# Side-chain substitutions in a nanobody designed against a Streptomyces DUF6968 protein

A largely helical surface offers a binder an awkward mix of chemistry: small nonpolar side chains to cover, bordered by polar and charged groups that give up water reluctantly. The site examined here, on a DUF6968 domain-containing protein from Streptomyces, poses this problem to a 112-residue nanobody (VHH). All structures and outcomes below come from computational prediction, not from measurement.

Target sequence: MTGGSVVDIQLGEVIAHRDVVADRKDGSSFPVAVRLWAPRRDSDPAGDWVCPCRLDGLGESRVWMIHGIDAVQALQLAFVCLKGQLAAVAEEEGLTFTWLGESGLAPGDVLG

Starting nanobody: EVQLVESGGGLVQAGGSLRLSCVASGITLSTRTMAWYRQPPGNERDWVATIMRGSAAYADSVKGRFTVSRDNAKNTLYLQMNSLEPEDTATYYCWDAKEEIWGQGTLVTVSS

Backbone model:
């Protein structure tokens, strides 16, 4: 993999995607994208479910493989992970977000 | 006023263990979604573990070595860290997903 946010991932079907704008205190802005893939059964004998999710625009793209006891739990935990990671970077860099024309948003306003 | 206060950090040799505490006031932790994050020196704050009702999820780098738990009687969140490595050196923060509030952090230094 070269050139930034693209990862060599065979993760299945993307089921959710949201673009937002991150706003810095200095007035500059940049795009951030959140993406989730369909939860699927892990191939391991343990039988856990996995929900892959990704965050782009905040440095190197990162993919998390979120495990849960079923698809619902894996999906819930994936949203929590993404929200928390936005919150971490927002705290570190003093960011707020814009979505659907509304600015000054916190991570909970954009991901629930 | 909601407050989260971390403690239990310190210097530990590689291979050792530490337990971090996050004491909450102004909220009741019993069913809350809570998380641990860490910020290595000179780096961004990264997700470590999340606990929500009935489940926990872990970053791949700590899975099998770290365990998140809570003691409802003490209104305290814990992070048990075993088999510590120098790469685990960081300031550790607890985070409340609902209020989006961070603690002040506790420093863990793992020596080789």

Numbering runs sequentially along each chain, not by an antibody scheme. The site comprises a helical face of the target from Q73 to E92, with neighbouring strand residues from R62 to H67 and the region around P107. The nanobody meets it with both framework residues and its complementarity-determining regions (CDRs). Every substitution is in the binder, and each mutant is built on and compared with the working design, the best found up to that point.

## 1. Positions 50, 55, 57 and 97

This mutant combines T to L at position 50, S to A at 55 and A to P at 57, all in CDR2, with A to T at 97 in CDR3. T50 grazes target L77 and V80, S55 rests on target Q73, A57 lies against target L77, and the backbone of A97 hydrogen-bonds to target K83.

The modelled complex seems far more loosely bound, and no reliable pose emerges. Proline may distort the CDR2 backbone, but its effect cannot be separated from the others.

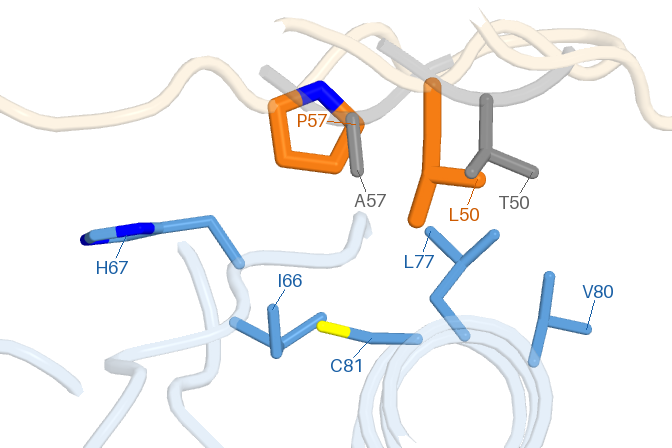
A to P at 57 and T to L at 50 near target L77, V80 and I66, with old side chains gray, new ones orange and target residues blue. Dashes in these pictures mark polar contacts in a single prediction; the text follows the consensus of the predictions, so the two can differ.

## 2. Positions 50 and 100

T to E at position 50 accompanies E to F at position 100 in CDR3. T50 only skims the target helix, while E100 leans on target K83 and hydrogen-bonds to the backbone of target G108.

The predicted interaction loses strength against the working design. E50 now presses on target L77 and V80, and F100 covers target K83, A87, P107 and G108 without the hydrogen bond. Binder R45 and W47 lose their backbone hydrogen bonds to target Q85, and binder S55 leaves target Q73. A carboxylate against nonpolar side chains is a plausible cost.

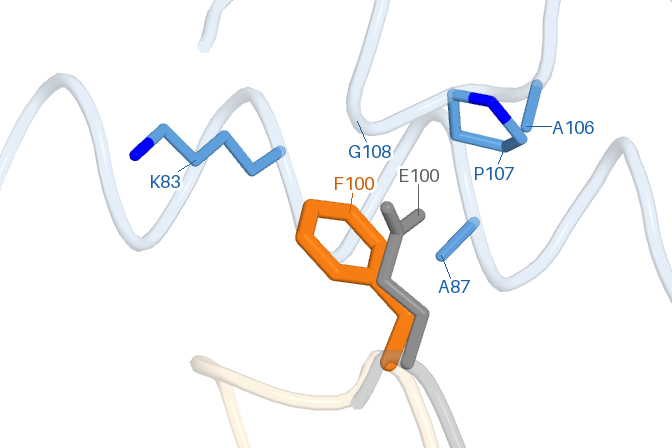
E to F at 100 beside target K83, A87, P107 and G108.

## 3. Positions 50 and 54

The substitutions are T to W at position 50 and G to S at position 54, both in CDR2. The original residues make only glancing contact, T50 with target L77 and V80, and G54 with target Q73.

Predicted affinity is severely compromised, with no dependable binding geometry. An indole may be too large for the space over the helix, although the serine could also contribute.

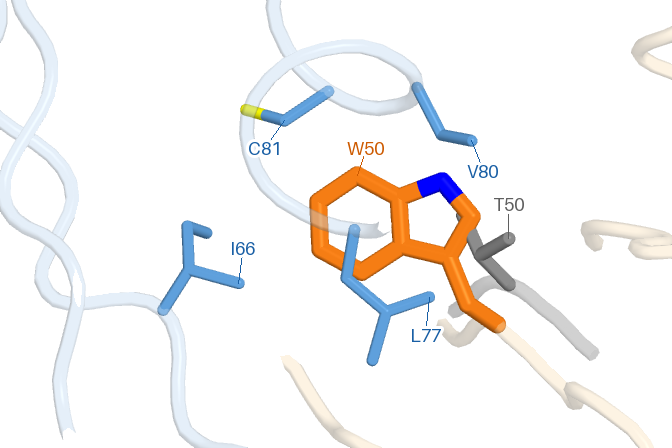
T to W at 50 among target I66, L77, V80 and C81.

## 4. Positions 95 and 100

In CDR3, W to E at position 95 joins E to D at position 100. W95 lies across target K83, G84 and A87, and E100 reaches target K83 and G108.

The computed effect on affinity is strongly detrimental, and the binder finds no settled placement. Glycine and alanine leave a flat patch on a helix, which probably suits a broad ring better than a carboxylate. The shorter acid at 100 may add to the loss.

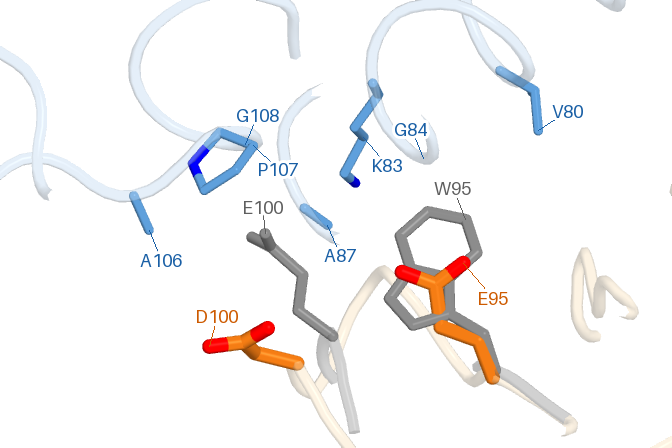
W to E at 95 and E to D at 100, overlaid on the working design's pose near target K83, G84, A87 and G108.

## 5. Positions 52, 55, 95 and 97

This mutant carries M to N at position 52, S to Y at 55, W to Q at 95 and A to Q at 97. M52 covers target Q76 and L77, S55 meets target Q73, and W95 and A97 both engage target K83, with W95 extending over G84 and A87.

These substitutions are predicted to render the binder much less potent at binding, and its position becomes uncertain. Exchanging methionine and tryptophan for amides likely removes nonpolar cover from both ends of the interface.

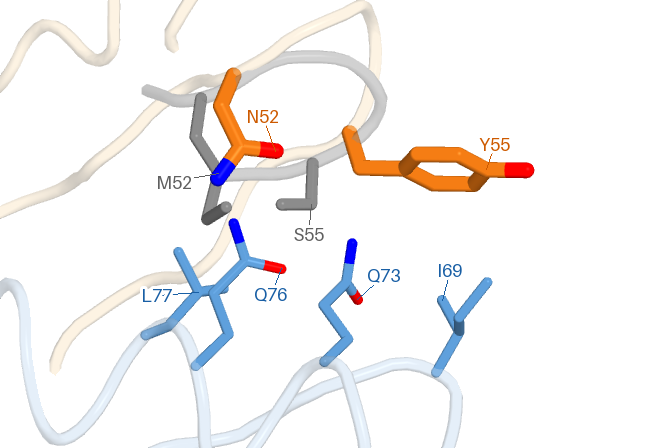
S to Y at 55 and M to N at 52 near target Q73, Q76 and L77.

## 6. Positions 54, 55, 95 and 100

G to N at position 54 and S to H at 55 come with W to Y at 95 and E to Q at 100. G54 and S55 sit at target Q73, while W95 and E100 share target K83.

Against the working design, modelled binding is weaker. H55 keeps target Q73 and hydrogen-bonds to the backbone of target H67, while N54 has no lasting contact. Y95 covers only target G84 and A87, and Q100 just brushes target G108. Binder A57 leaves target L77, and binder A97 loses its bond to target K83. Releasing that lysine may outweigh the new hydrogen bond.

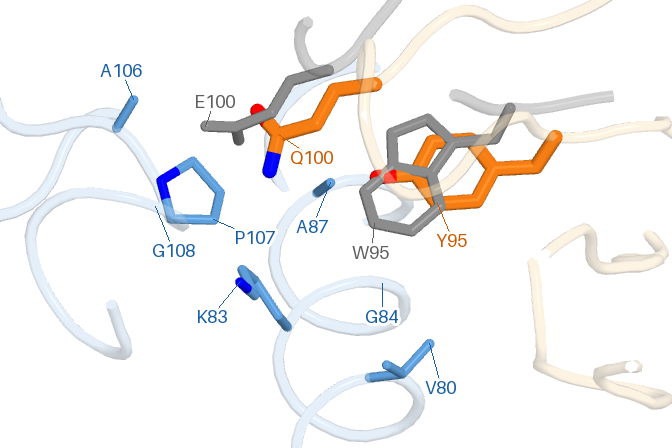
W to Y at 95 and E to Q at 100 beside target K83, G84, A87 and G108.

## 7. Positions 55 and 100

S to D at position 55 is paired with E to D at position 100. S55 lies against target Q73, and E100 contacts target K83 and G108.

The predicted complex seems much more loosely bound and has no well-defined pose. D55 would bring a charge near target Q73 and L77, neither of which can neutralize it, and D100 may lack the reach of glutamate.

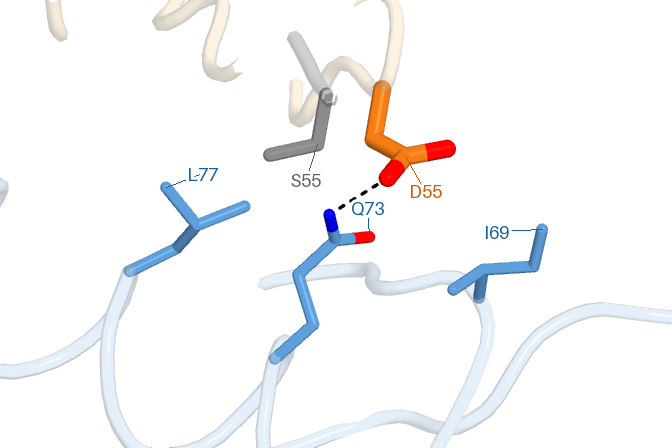
S to D at 55 near target I69, Q73 and L77.

## 8. Positions 33, 55, 57 and 100

T to S at position 33 in CDR1 is combined with S to G at 55, A to W at 57 and E to V at 100. The old residues touch target V80, Q73, L77 and K83, respectively.

The computed interaction loses a great deal of strength, and no trustworthy arrangement remains. Lost packing at 33, crowding at 57 and a missing hydrogen bond at 100 are all possible causes.

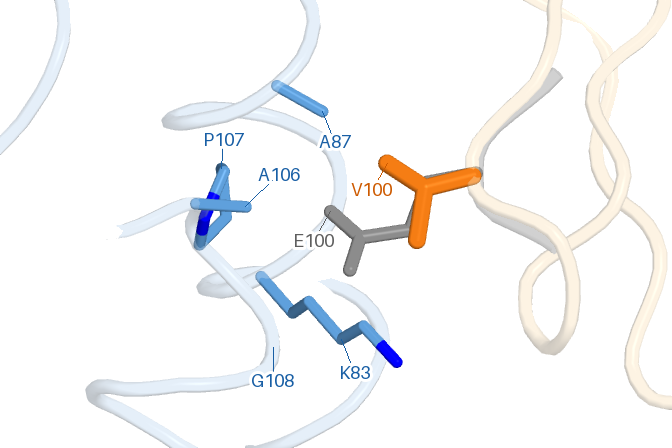
E to V at 100, overlaid on the working design's pose near target K83, P107 and G108.

## 9. Position 95

The only substitution is W to I at position 95, where the indole spans target K83, G84 and A87.

Expected affinity is severely compromised, and the binder no longer docks convincingly. Isoleucine is also nonpolar, so hydrophobicity alone appears insufficient. A short, branched side chain probably cannot replace a wide, flat ring over this patch.

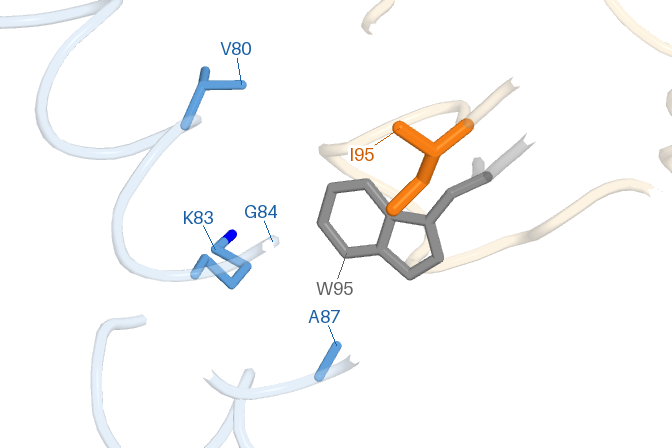
W to I at 95 facing target V80, K83, G84 and A87.

## 10. Position 100

E to D at position 100 is now made alone. The glutamate rests on target K83 and bonds to the backbone of target G108.

The predicted effect is detrimental. D100 gives up both contacts and only grazes target A87 and P107, although binder R45 gains a backbone hydrogen bond to target R62. With charge unchanged, lost reach is the likely cause. The loss is smaller than in mutants 4 and 7, suggesting that E95 and D55 carry costs of their own.

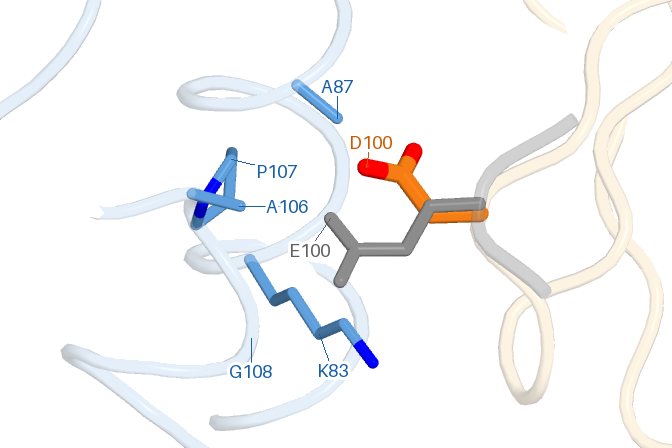
E to D at 100 near target K83, A87, P107 and G108.

## 11. Positions 33, 50, 54 and 100

This mutant has T to V at position 33, T to N at 50, G to N at 54 and E to N at 100. T33 rests on target V80, T50 and G54 skim the helix, and E100 meets target K83 and G108.

In the model, the binder becomes far less potent at binding and adopts no reliable pose. N50 would set an amide beside nonpolar residues, and N100 is as short as aspartate, but neither effect is isolated.

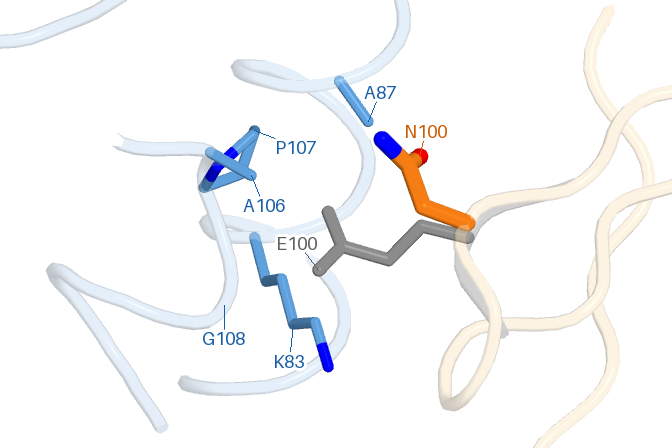
E to N at 100, overlaid on the working design's pose near target K83, P107 and G108.

## 12. Position 54

G to I at position 54 replaces a CDR2 glycine that lightly brushes target Q73.

Predicted binding is stronger, and this mutant becomes the working design. I54 makes no persistent contact with the target, and binder W47 loses its packing on target W64. The contacts do not explain the gain.

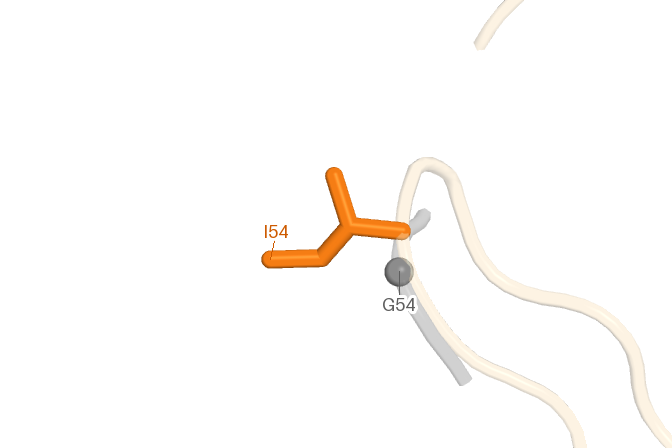
G to I at 54, with no target residue close enough to be drawn.

## 13. Positions 55, 56, 97 and 100

S to A at position 55 and A to L at 56 are combined with A to D at 97 and E to D at 100. In the working design, S55 packs against and hydrogen-bonds to target Q73, and A56 has no regular partner. A97 bonds to target K83 through its backbone, and E100 contacts target K83, P107 and G108.

The modelled complex seems more tightly bound, and all four substitutions are carried forward. A55 lies on target Q73 and L77, and L56 brushes target H67 and L77. D97 keeps the backbone bond and adds packing and a salt bridge with target K83, while D100 only skims target A87 and P107. Binder W47 regains target W64, and binder D46 loses packing on target R62.

Since D100 alone was unfavorable, D97 may compensate by taking over the lysine, though no mutant tests it alone.

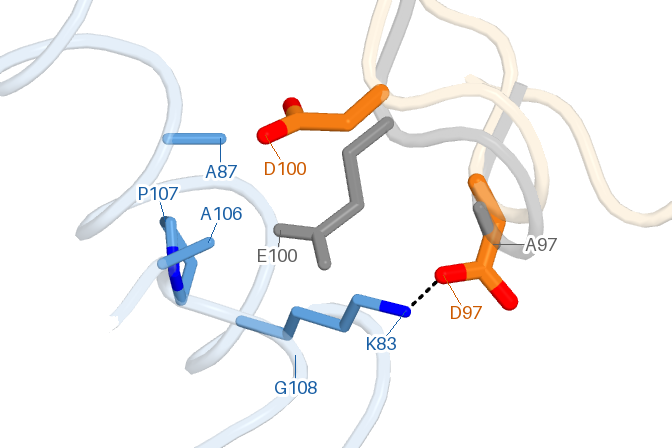
A to D at 97 and E to D at 100 near target K83, A87 and P107.

## 14. Positions 29 and 34

L to V at position 29 and M to L at position 34 alter CDR1 residues that have no consistent target contact.

The predicted interaction keeps about the same strength, and the working design is retained. Neither new side chain engages the target, which probably explains the tolerance. A salt bridge appears between binder E44 and target R62 without evident benefit.

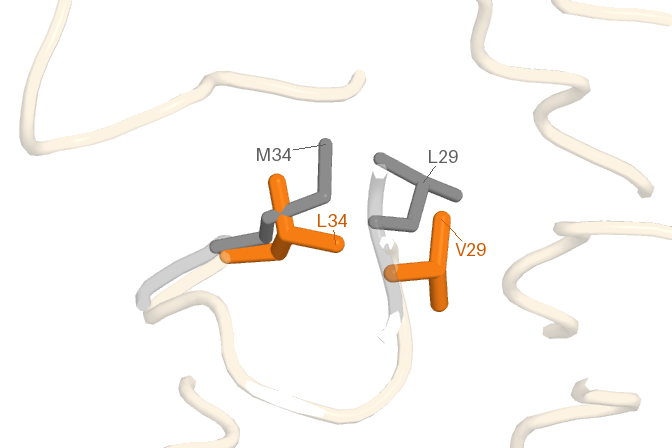
L to V at 29 and M to L at 34, with no target residue close enough to be drawn.

## 15. Position 95

W to F at position 95 changes the ring that covers target K83, G84 and A87.

Computed affinity is compromised. Like tyrosine earlier, F95 keeps target G84 and A87 but misses K83. Binder D100 gains a salt bridge with that lysine, and binder Y37 trades a hydrogen bond to the backbone of target C81 for one to G84. Binder T33 and T50 lose target V80 and L77, respectively. A single ring seems enough to preserve a pose, but too small to cover the whole patch.

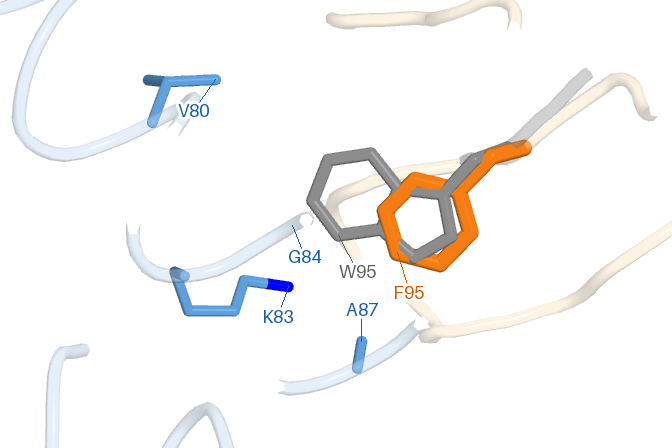
W to F at 95 facing target V80, K83, G84 and A87.

## 16. Positions 53 and 54

R to G at position 53 and I to R at position 54 shift an arginine one place along CDR2. R53 has no stable target contact, and I54 now grazes target Q73.

The expected effect on affinity is beneficial, and this mutant becomes the working design. Neither new residue holds a contact with the target. Binder M52 gains packing on target Q76, while binder A55 loses target L77. A change in loop shape may be responsible, but the contacts leave the reason open.

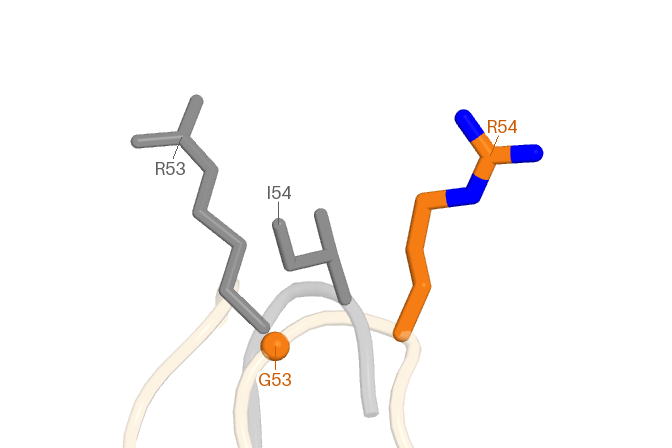
R to G at 53 and I to R at 54, with no target residue close enough to be drawn.

## 17. Positions 50 and 97

T to D at position 50 accompanies D to Y at position 97. T50 now rests on target L77, and D97 holds target K83 through packing, a backbone hydrogen bond and a salt bridge.

The pair is predicted to leave the binder much less potent at binding, with no credible pose. It removes a charge that complements the lysine and adds one beside a leucine, and either could be costly.

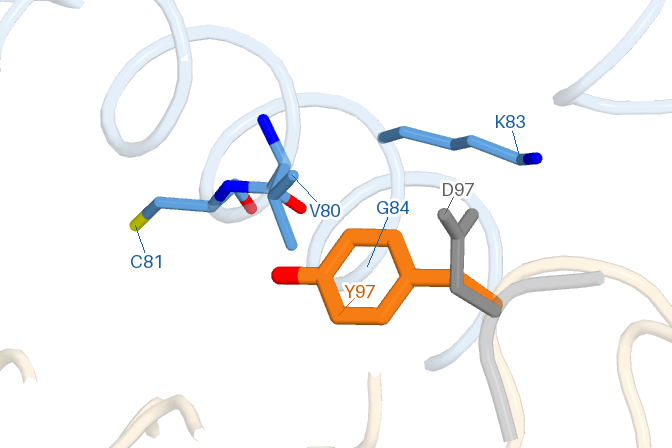
D to Y at 97, overlaid on the working design's pose near target V80, K83 and G84.

## 18. Positions 50 and 55

T to L at position 50 is paired with A to T at position 55. T50 contacts target L77, and A55 contacts target Q73.

Against the working design, predicted binding is far weaker. Yet L50 packs against target L77 and V80, and T55 touches target Q73 and L77 and hydrogen-bonds to Q73. These added contacts do not explain the loss, though larger side chains might hinder close seating on the helix.

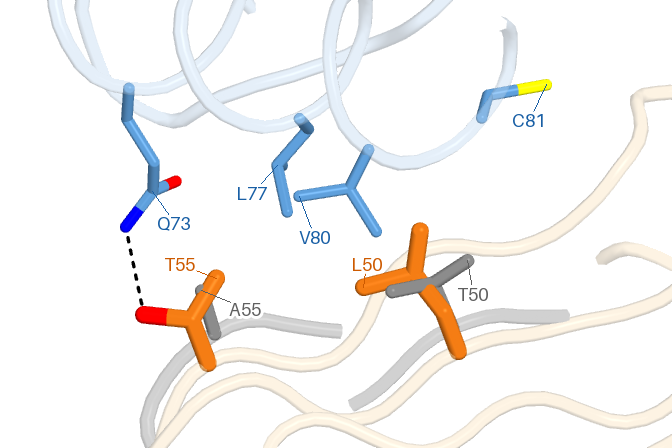
T to L at 50 and A to T at 55 beside target Q73, L77, V80 and C81.

## The resulting design

The best design overall is mutant 16, which is predicted to bind far better than the starting nanobody, with a confidently modelled interface. It differs from the start by R to G at position 53, G to R at 54, S to A at 55, A to L at 56, A to D at 97 and E to D at 100.

Final sequence: EVQLVESGGGLVQAGGSLRLSCVASGITLSTRTMAWYRQPPGNERDWVATIMGRALAYADSVKGRFTVSRDNAKNTLYLQMNSLEPEDTATYYCWDDKEDIWGQGTLVTVSS

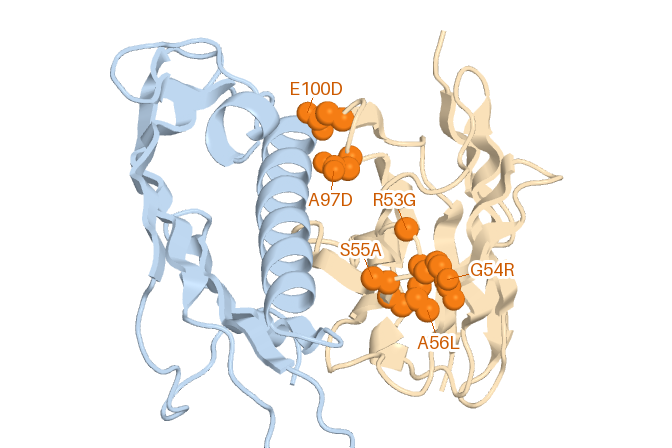
The whole final complex, with the target pale blue, the binder pale orange and side chains that differ from the start as orange spheres.

## What this target wants from a binder

The predictions favor tryptophan at binder position 95, spanning target K83, G84 and A87. Phenylalanine there is a plain loss and isoleucine a large one. They also favor an acidic partner for target K83, supplied by binder E100 at first and D97 at the end, although D97 is supported only in combination. Shortening E100 without such a replacement is best avoided.

Over target Q73 to V80, the favored design presents compact, uncharged side chains at T33, T50, A55 and A57, with M52 covering target Q76 and L77. Every mutant that replaces T50 fares worse, though always alongside other substitutions, so bulk or negative charge there warrants caution. Binder positions 53 and 54 can improve predicted binding without steady contact.

The framework, never varied here, carries the rest of the modelled interface. Binder Y37, W47 and W102 provide aromatic cover for the target helix, and W47 also reaches target W64 and I66. Binder Q39 and R45 pair with target E92, and binder D46 with target R62. Overall, the predictions favor broad rings on flat patches, complementary charges at the margins and modest side chains against the helix, and they do not reward extra contacts alone.